# Reviewing a minibinder against a Yersinia pestis leucine-rich repeat protein

The target is a leucine-rich repeat domain-containing protein from Yersinia pestis, possibly a single domain of it. The site lies toward its C-terminal end, where a short strand is flanked by leucine-rich loops.

Target sequence: MGLNCFGISFSSPNITLDSDPTHQKLSKSGYHAIWKEWKENAVPGEGEQRGIAVERMKYCLKKNLTELNLNNLGLRSLPDILPPCTTLNVSNNYLTELPPLPANLTHLNLANNQLTKLSSHFPLPDNLTHLNLANNQLTELSGHFPLPII

Starting binder: MTEEERERELDRREFQPNLNITLERTPLGDGSYKYKAKLDASGQLSPETEREFIEAFRRAGSHREKLLVLIKAGIAPPNAERRRRRRERRQ

Structure prediction before any mutation:
Amino acid sequence: MGLNCFGISFSSPNITLDSDPTHQKLSKSGYHAIWKEWKENAVPGEGEQRGIAVERMKYCLKKNLTELNLNNLGLRSLPDILPPCTTLNVSNNYLTELPPLPANLTHLNLANNQLTKLSSHFPLPDNLTHLNLANNQLTELSGHFPLPII
Amino acid sequence: MTEEERERELDRREFQPNLNITLERTPLGDGSYKYKAKLDASGQLSPETEREFIEAFRRAGSHREKLLVLIKAGIAPPNAERRRRRRERRQ
């Protein structure tokens, strides 16, 4: 029996998980072009700090950082691609939907956003071990999530 | 439907003040995994509903599928009492 948990709460030790293969490589200029367009598509007057977000994503990509922190930047969307990372903090924004997430993500903080559902067009990362969804408005899992009906 | 059940439904639709999930796996060497899970969520499930989610978690075949079961359990029926107290504090 490989299951040692209850559905509500257990004490949990920290554990390092295997991560599997890297995703398709975009060139550095390919990432930058997508991020530049996303920054330029910001709606004026909404207070989004997309410029700061782009600089952090560029730095993450340049230095091969494991953590990307886009917390509290007033963001209403994320660009269609994020740099590879294992820890992503996008808490305290105004997100209503998510783009495809980095494939090797293990820690994801989505707290304090405006998510009402999680899109199934882009599956959650296979190695995700820590997920914070506090203070959103989730009512359903939608799309092609292959879950038992409960 | 009781008044409490109605309030639970409304509370469920509006937000989840706490929803934290931990799902870790340890390889067993034969291609399978031992899983450890923690779901820290608002509200309480009935024992029957809790058993259903535990069974679904056990039957789910992949890390991602198990994670989705935990998410669904975390957004399941409302915490009407906690929501009522929270409304009262804000006023």

The binder's first strand pairs with target residues Thr129 to Ala134, while its second and third helices lie against the loops. The binder has 91 residues, so any residue numbered above that is the target's. All structures and binding effects here are predicted by computation, and none is measured. Each mutant is compared with the working design, the best one so far.

## 1. L19M/Y33K

L19M/Y33K is predicted to be harmless, though no improvement, and is not kept. Like leucine, Met19 in the first strand packs against Leu133 and pairs with its backbone, although the hydrogen bond to Ala134 goes. Position 33, in the second strand, has no lasting target contact either way.

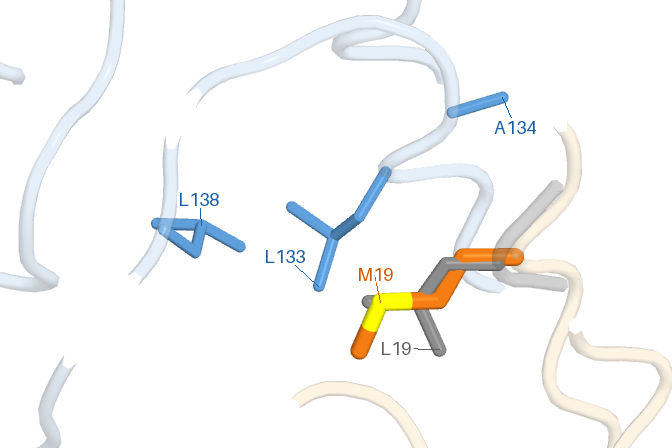
L19M near Leu133, Ala134 and Leu138, with the old side chain gray, the new one orange and target residues blue. Throughout, dashed lines are the polar contacts of just the one model drawn; the discussion ignores those that don't recur across predictions.

## 2. I75R

I75R is predicted to be very harmful. Ile75, in the third helix, rests against Leu138 and Glu140. Arginine still touches Leu138 and hydrogen-bonds to its backbone, but loses Glu140 as the binder shifts. A compact hydrophobic group probably fits here better than a long, charged one.

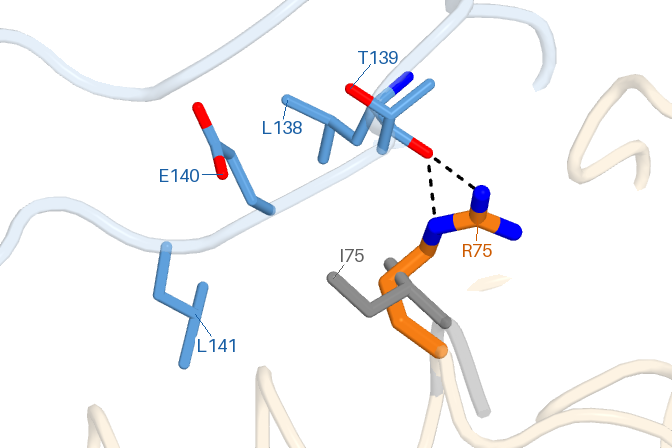
I75R with target Leu138, Thr139, Glu140 and Leu141.

## 3. L19A/E24D

For L19A/E24D, the prediction is substantial harm. Ala19 keeps the backbone bond to Leu133 but loses both the packing against it and the bond to Ala134. Position 24 only grazes Thr129 and His130 with either acid. Lost hydrophobic cover is the likelier cause, though the changes are not separated.

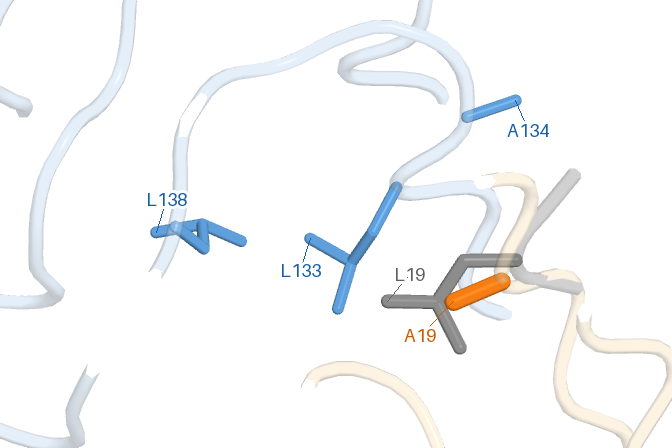
L19A with target Leu133, Ala134 and Leu138.

## 4. N20K/K72R

N20K/K72R is predicted to be harmless, without benefit, and is set aside. Lys20 lies against Asn132 as asparagine does. In the third helix, Arg72 turns glancing contacts into packing on Leu141 and Leu147 and a hydrogen bond to the Pro148 backbone. Binder Arg64 meanwhile loses its bond to Leu124, perhaps offsetting that gain.

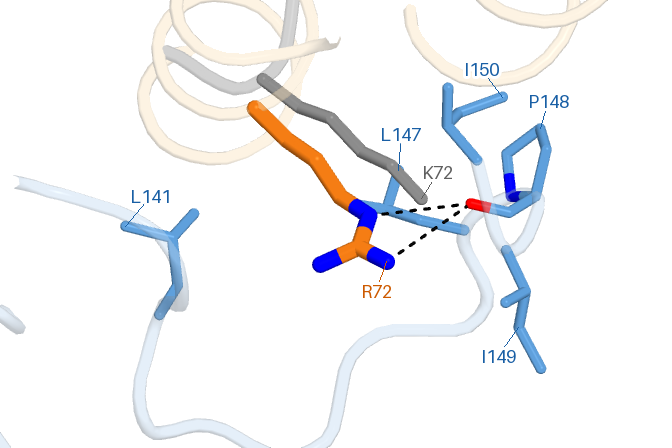
K72R with target Leu141, Leu147 and Pro148.

## 5. L19I

L19I is predicted to be harmful. The pose moves, yet Ile19 retains the Leu133 packing and both backbone bonds, so the contacts do not explain the loss. Since methionine is tolerated and alanine apparently is not, the position may want a sizeable side chain without branching next to the backbone.

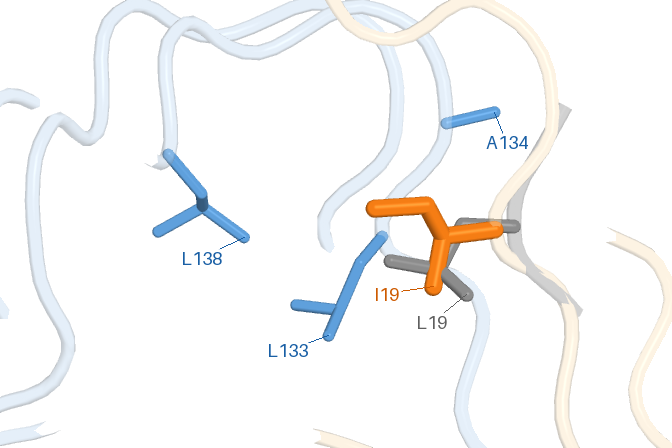
L19I with target Leu133, Ala134 and Leu138.

## 6. I71Y

Severe harm is predicted for I71Y. Ile71 reaches from the third helix into a cluster of Leu118, Leu131, Leu133 and Leu141. With tyrosine, the binder has no reliable placement. The ring is probably too large for this hydrophobic space, and its hydroxyl costly to bury.

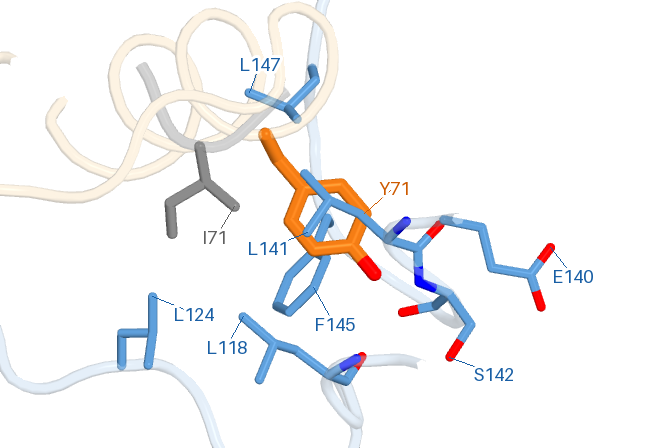
I71Y laid onto the earlier pose, with target Leu118, Leu124, Leu141 and Phe145.

## 7. N18I/P77R

N18I/P77R is predicted to be helpful and becomes the working design. Loop position 18 only brushes Ala134 before and after, and position 77 holds no target contact. The binder resettles, bringing its Arg12 onto Gln137 and its Glu52 and Phe53 onto Pro148, while Leu19's bond to Ala134 goes. Replacing proline may steady the third helix, but neither change can be credited alone.

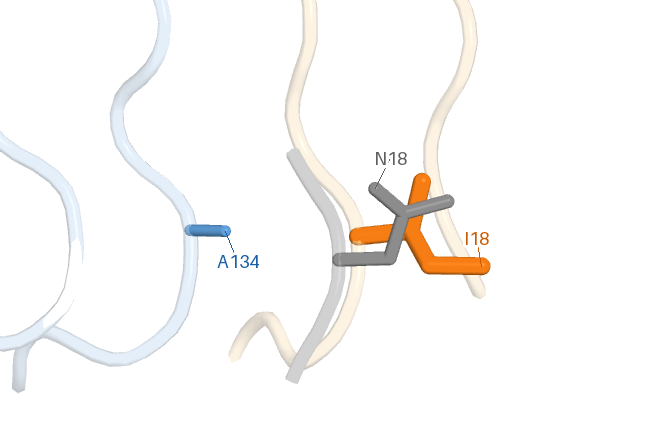
N18I beside target Ala134.

## 8. F15M/R64E

F15M/R64E is predicted to be strongly harmful, leaving no dependable pose. In the working design, loop residue Phe15 covers Gln137, Leu138 and Thr139, and Arg64 in the third helix hydrogen-bonds to the backbones of Ser120 and Phe122. Glutamate cannot donate those bonds and may repel nearby Asp126. Losing the aromatic ring could also contribute.

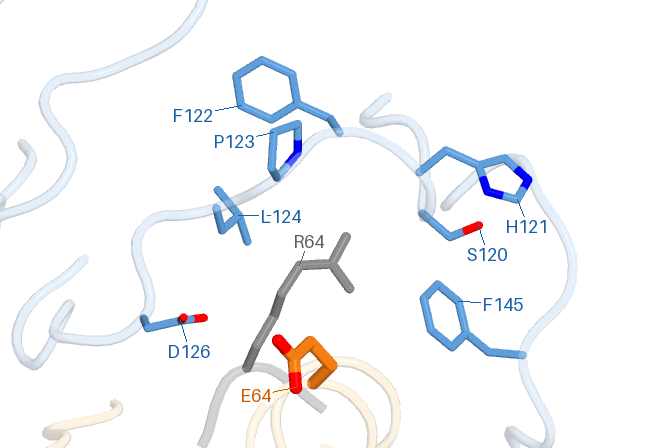
R64E laid onto the earlier pose, with target Ser120, Phe122 and Asp126.

## 9. Y35N

Y35N is also predicted to be very harmful. Tyr35, in the second strand, makes no persistent target contact, yet the mutant cannot be placed with confidence. The ring may support the binder's own fold in a way that small, polar asparagine cannot.

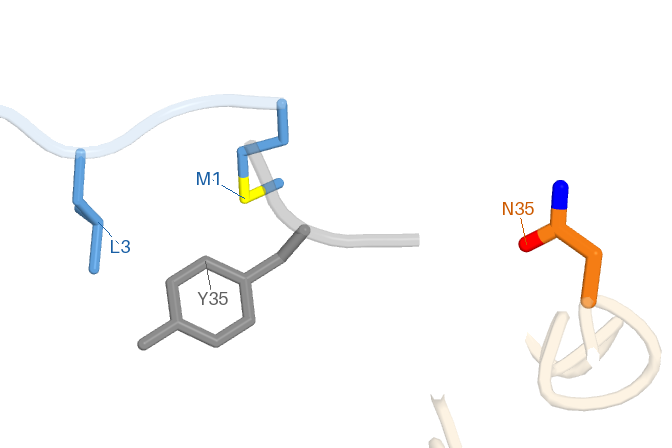
Y35N laid onto the earlier pose, with target Met1 and Leu3.

## 10. V69A

V69A is predicted to be harmless, with no net gain, and is not adopted. Shortening this third-helix residue removes its packing on Leu147, suggesting that contact is dispensable. As the binder shifts, its Pro17 replaces Gln16 as the backbone partner of Asn135.

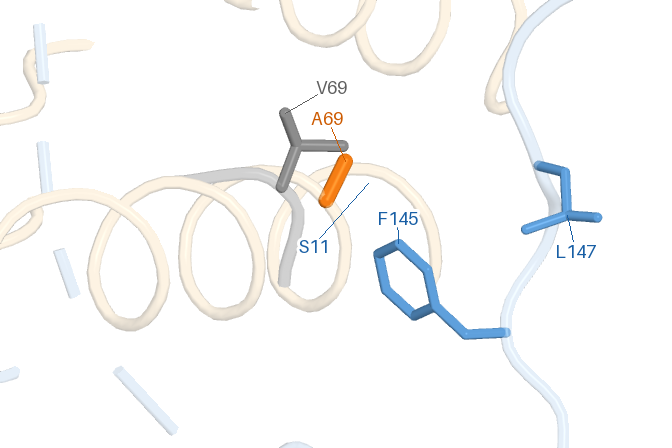
V69A with target Phe145 and Leu147.

## 11. N20Q

The prediction for N20Q is helpful, and it joins the working design. In the first strand, Asn20 hydrogen-bonds to Asn132, whereas the longer glutamine packs against it. Binder Pro17 now touches Asn135 and takes over its backbone bond, while Phe15 leaves Gln137 and Thr139. Glutamine may seat the strand better, but V69A produces a similar switch without benefit, so the switch alone is an incomplete explanation.

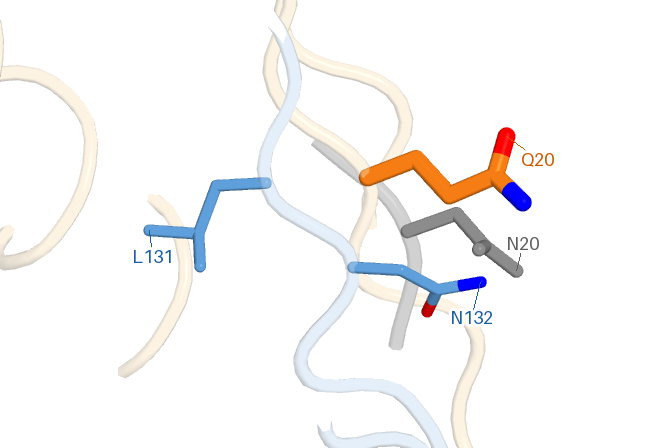
N20Q with target Leu131 and Asn132.

## 12. A41R

A41R is predicted to be harmful. Neither side chain at this second-strand position engages the target. Binder Arg64 gains a salt bridge to Asp126, but Pro17 loses Asn135, whose backbone bond reverts to Gln16. The bulky arginine may act indirectly through the binder's fold.

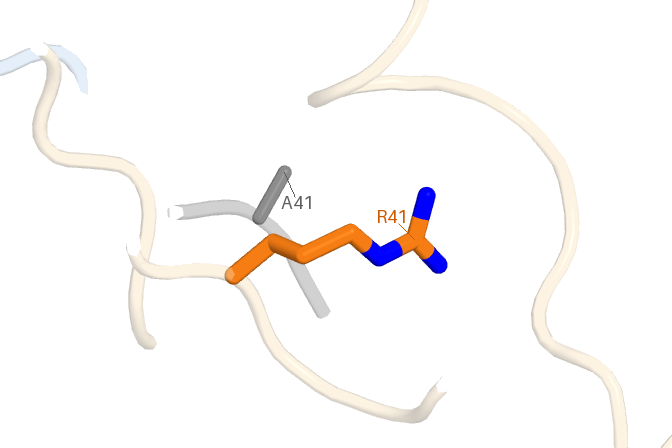
A41R, with no target residue close enough to draw.

## 13. E52Q/N79T

Harm is predicted for E52Q/N79T. Gln52, in the second helix, keeps glutamate's packing on Pro148. In the third helix, Thr79 loses asparagine's hydrogen bond to the Thr139 backbone, perhaps for lack of reach. Pro17 also leaves Asn135. The missing bond is a plausible cause, but removing the charge at 52 may matter too.

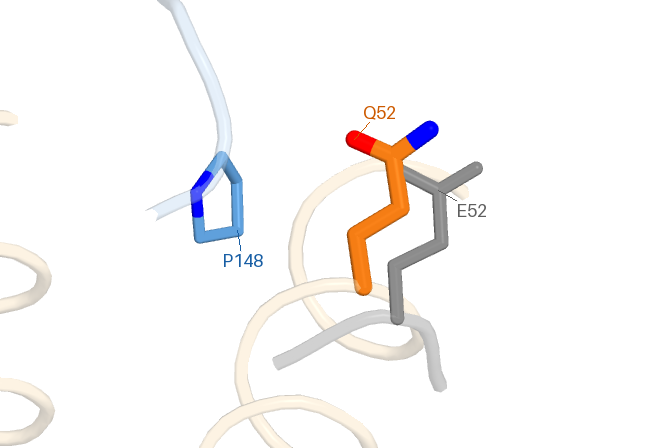
E52Q beside target Pro148, with the old binder laid onto the new pose.

## 14. R12T

R12T is predicted to be harmful. Arg12 extends from the first helix to lie against Gln137, a contact that threonine loses along with Pro17's hold on Asn135. Threonine is probably too short, and its branching suits a helix less well.

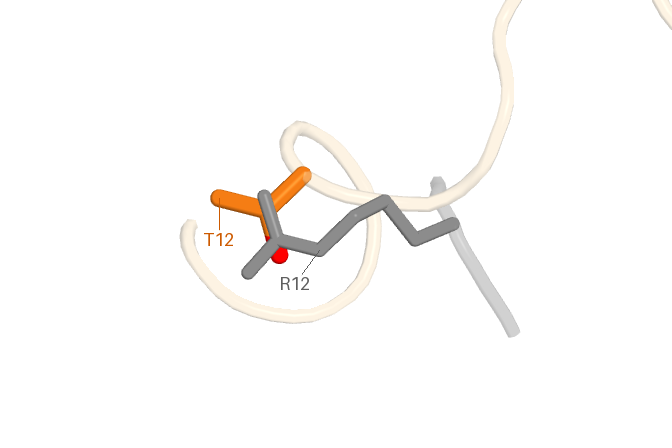
R12T, with the old binder laid onto the new pose and no target residue in range.

## 15. R12I/Y33L

R12I/Y33L is predicted to be markedly harmful. Isoleucine, also short and branched, likewise misses Gln137, and Pro17 again releases Asn135. Position 33 stays free of steady target contact. Leu33 could add to the damage, but its share is unknown.

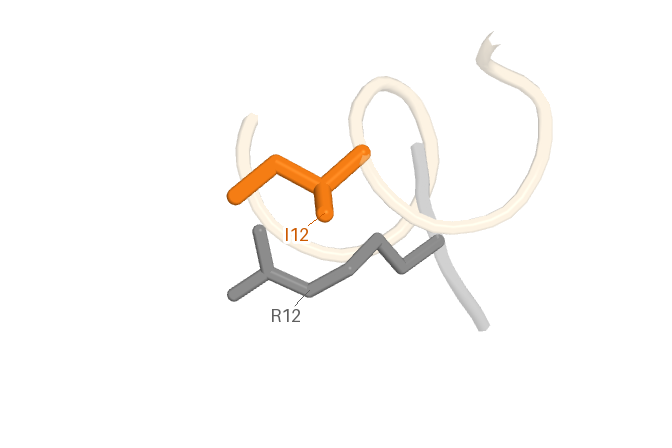
R12I, with the old binder laid onto the new pose and no target residue nearby.

## 16. R83V

For R83V, the predicted effect is harmful. Arg83, in the third helix, only skims Ile150, and valine makes no lasting contact. The Pro17 contacts with Asn135 disappear as the pose moves. So light a touch explains little, and valine's weaker helix preference may be responsible.

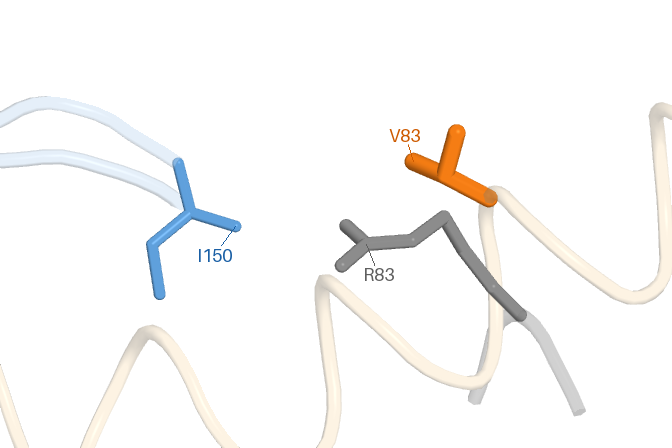
R83V near target Ile150.

## 17. E52K/A56T

E52K/A56T is predicted to be harmful. Both changes sit in the second helix, where Lys52 leaves Pro148 and merely grazes Ile150, while Thr56 keeps alanine's contact with Pro148. Pro17 again loses Asn135. Both mutants that remove Glu52 fare worse, hinting that the acid is useful, though neither isolates it.

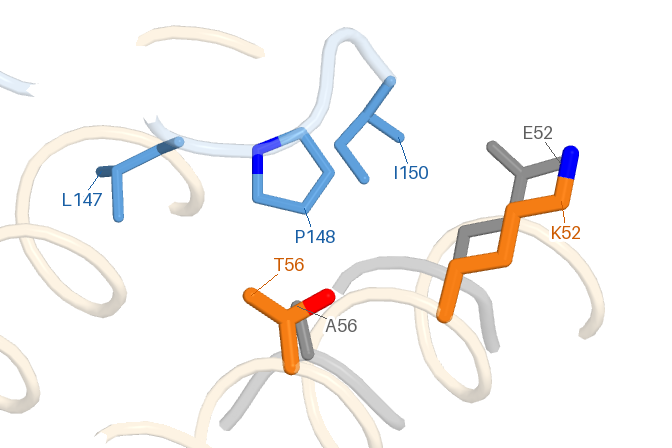
E52K/A56T with target Leu147, Pro148 and Ile150.

## 18. R77M

R77M is predicted to be harmful. Neither residue holds the target from this third-helix position, but the binder shifts: Arg25 loses its bond to Asn127, Arg64 its bond to Ser120, and Phe53 its packing on Pro148. Arginine seems to matter indirectly, for reasons the contacts leave open.

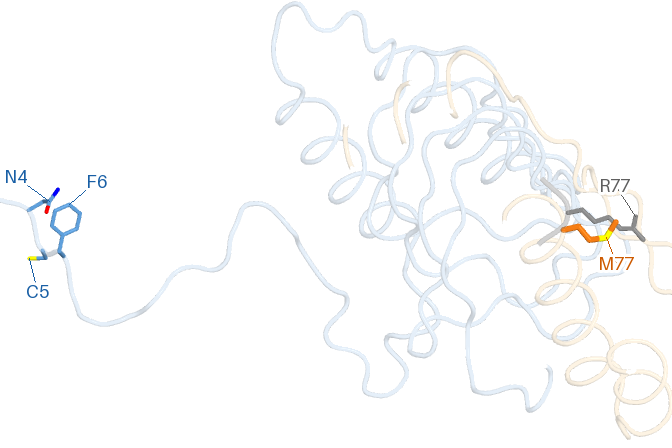
R77M with target Asn4, Cys5 and Phe6.

## What this target wants from a binder

The best design carries N18I/N20Q/P77R. It is predicted to bind far better than the start, with a confidently modelled interface.

Final binder: MTEEERERELDRREFQPILQITLERTPLGDGSYKYKAKLDASGQLSPETEREFIEAFRRAGSHREKLLVLIKAGIARPNAERRRRRRERRQ

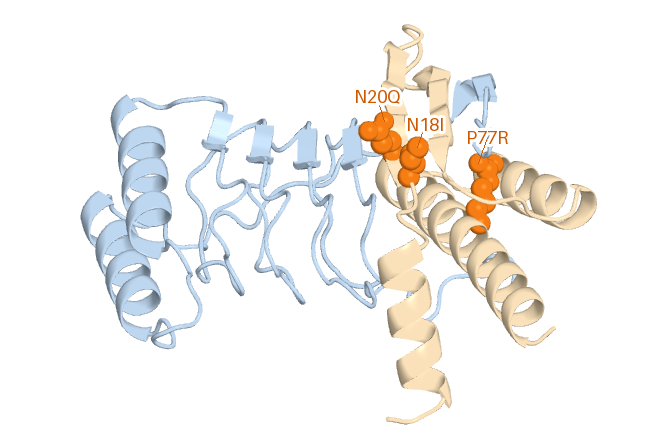
The final complex, with the target pale blue, the binder pale orange and side chains that differ from the start as orange spheres.

The predictions favor a paired strand backed by a hydrophobic helix. Binder Pro17, Leu19, Ile21 and Leu23 make backbone bonds along the target's Thr129 to Asn135. Position 19 suits leucine or apparently methionine, and position 20 prefers glutamine to asparagine. On the third helix, Leu67, Leu68, Ile71 and Ile75 cover the target's leucines, with compact aliphatic side chains favored at 71 and 75. Phe53 adds packing on Pro148 and Ile150.

Around this core, the predictions favor a long side chain such as Arg12 for reaching Gln137. Less certainly, they favor Glu52 and the donors Arg64 and Asn79 for the target's loop backbones. Val69 can shrink at little predicted cost.

The changes to avoid are tyrosine at 71, arginine at 75, short or beta-branched residues at 12 and 19, and probably an acid at 64. Tyr35, Ala41, Arg77 and Arg83 are also best retained, since replacing each weakens predicted binding despite little or no direct contact.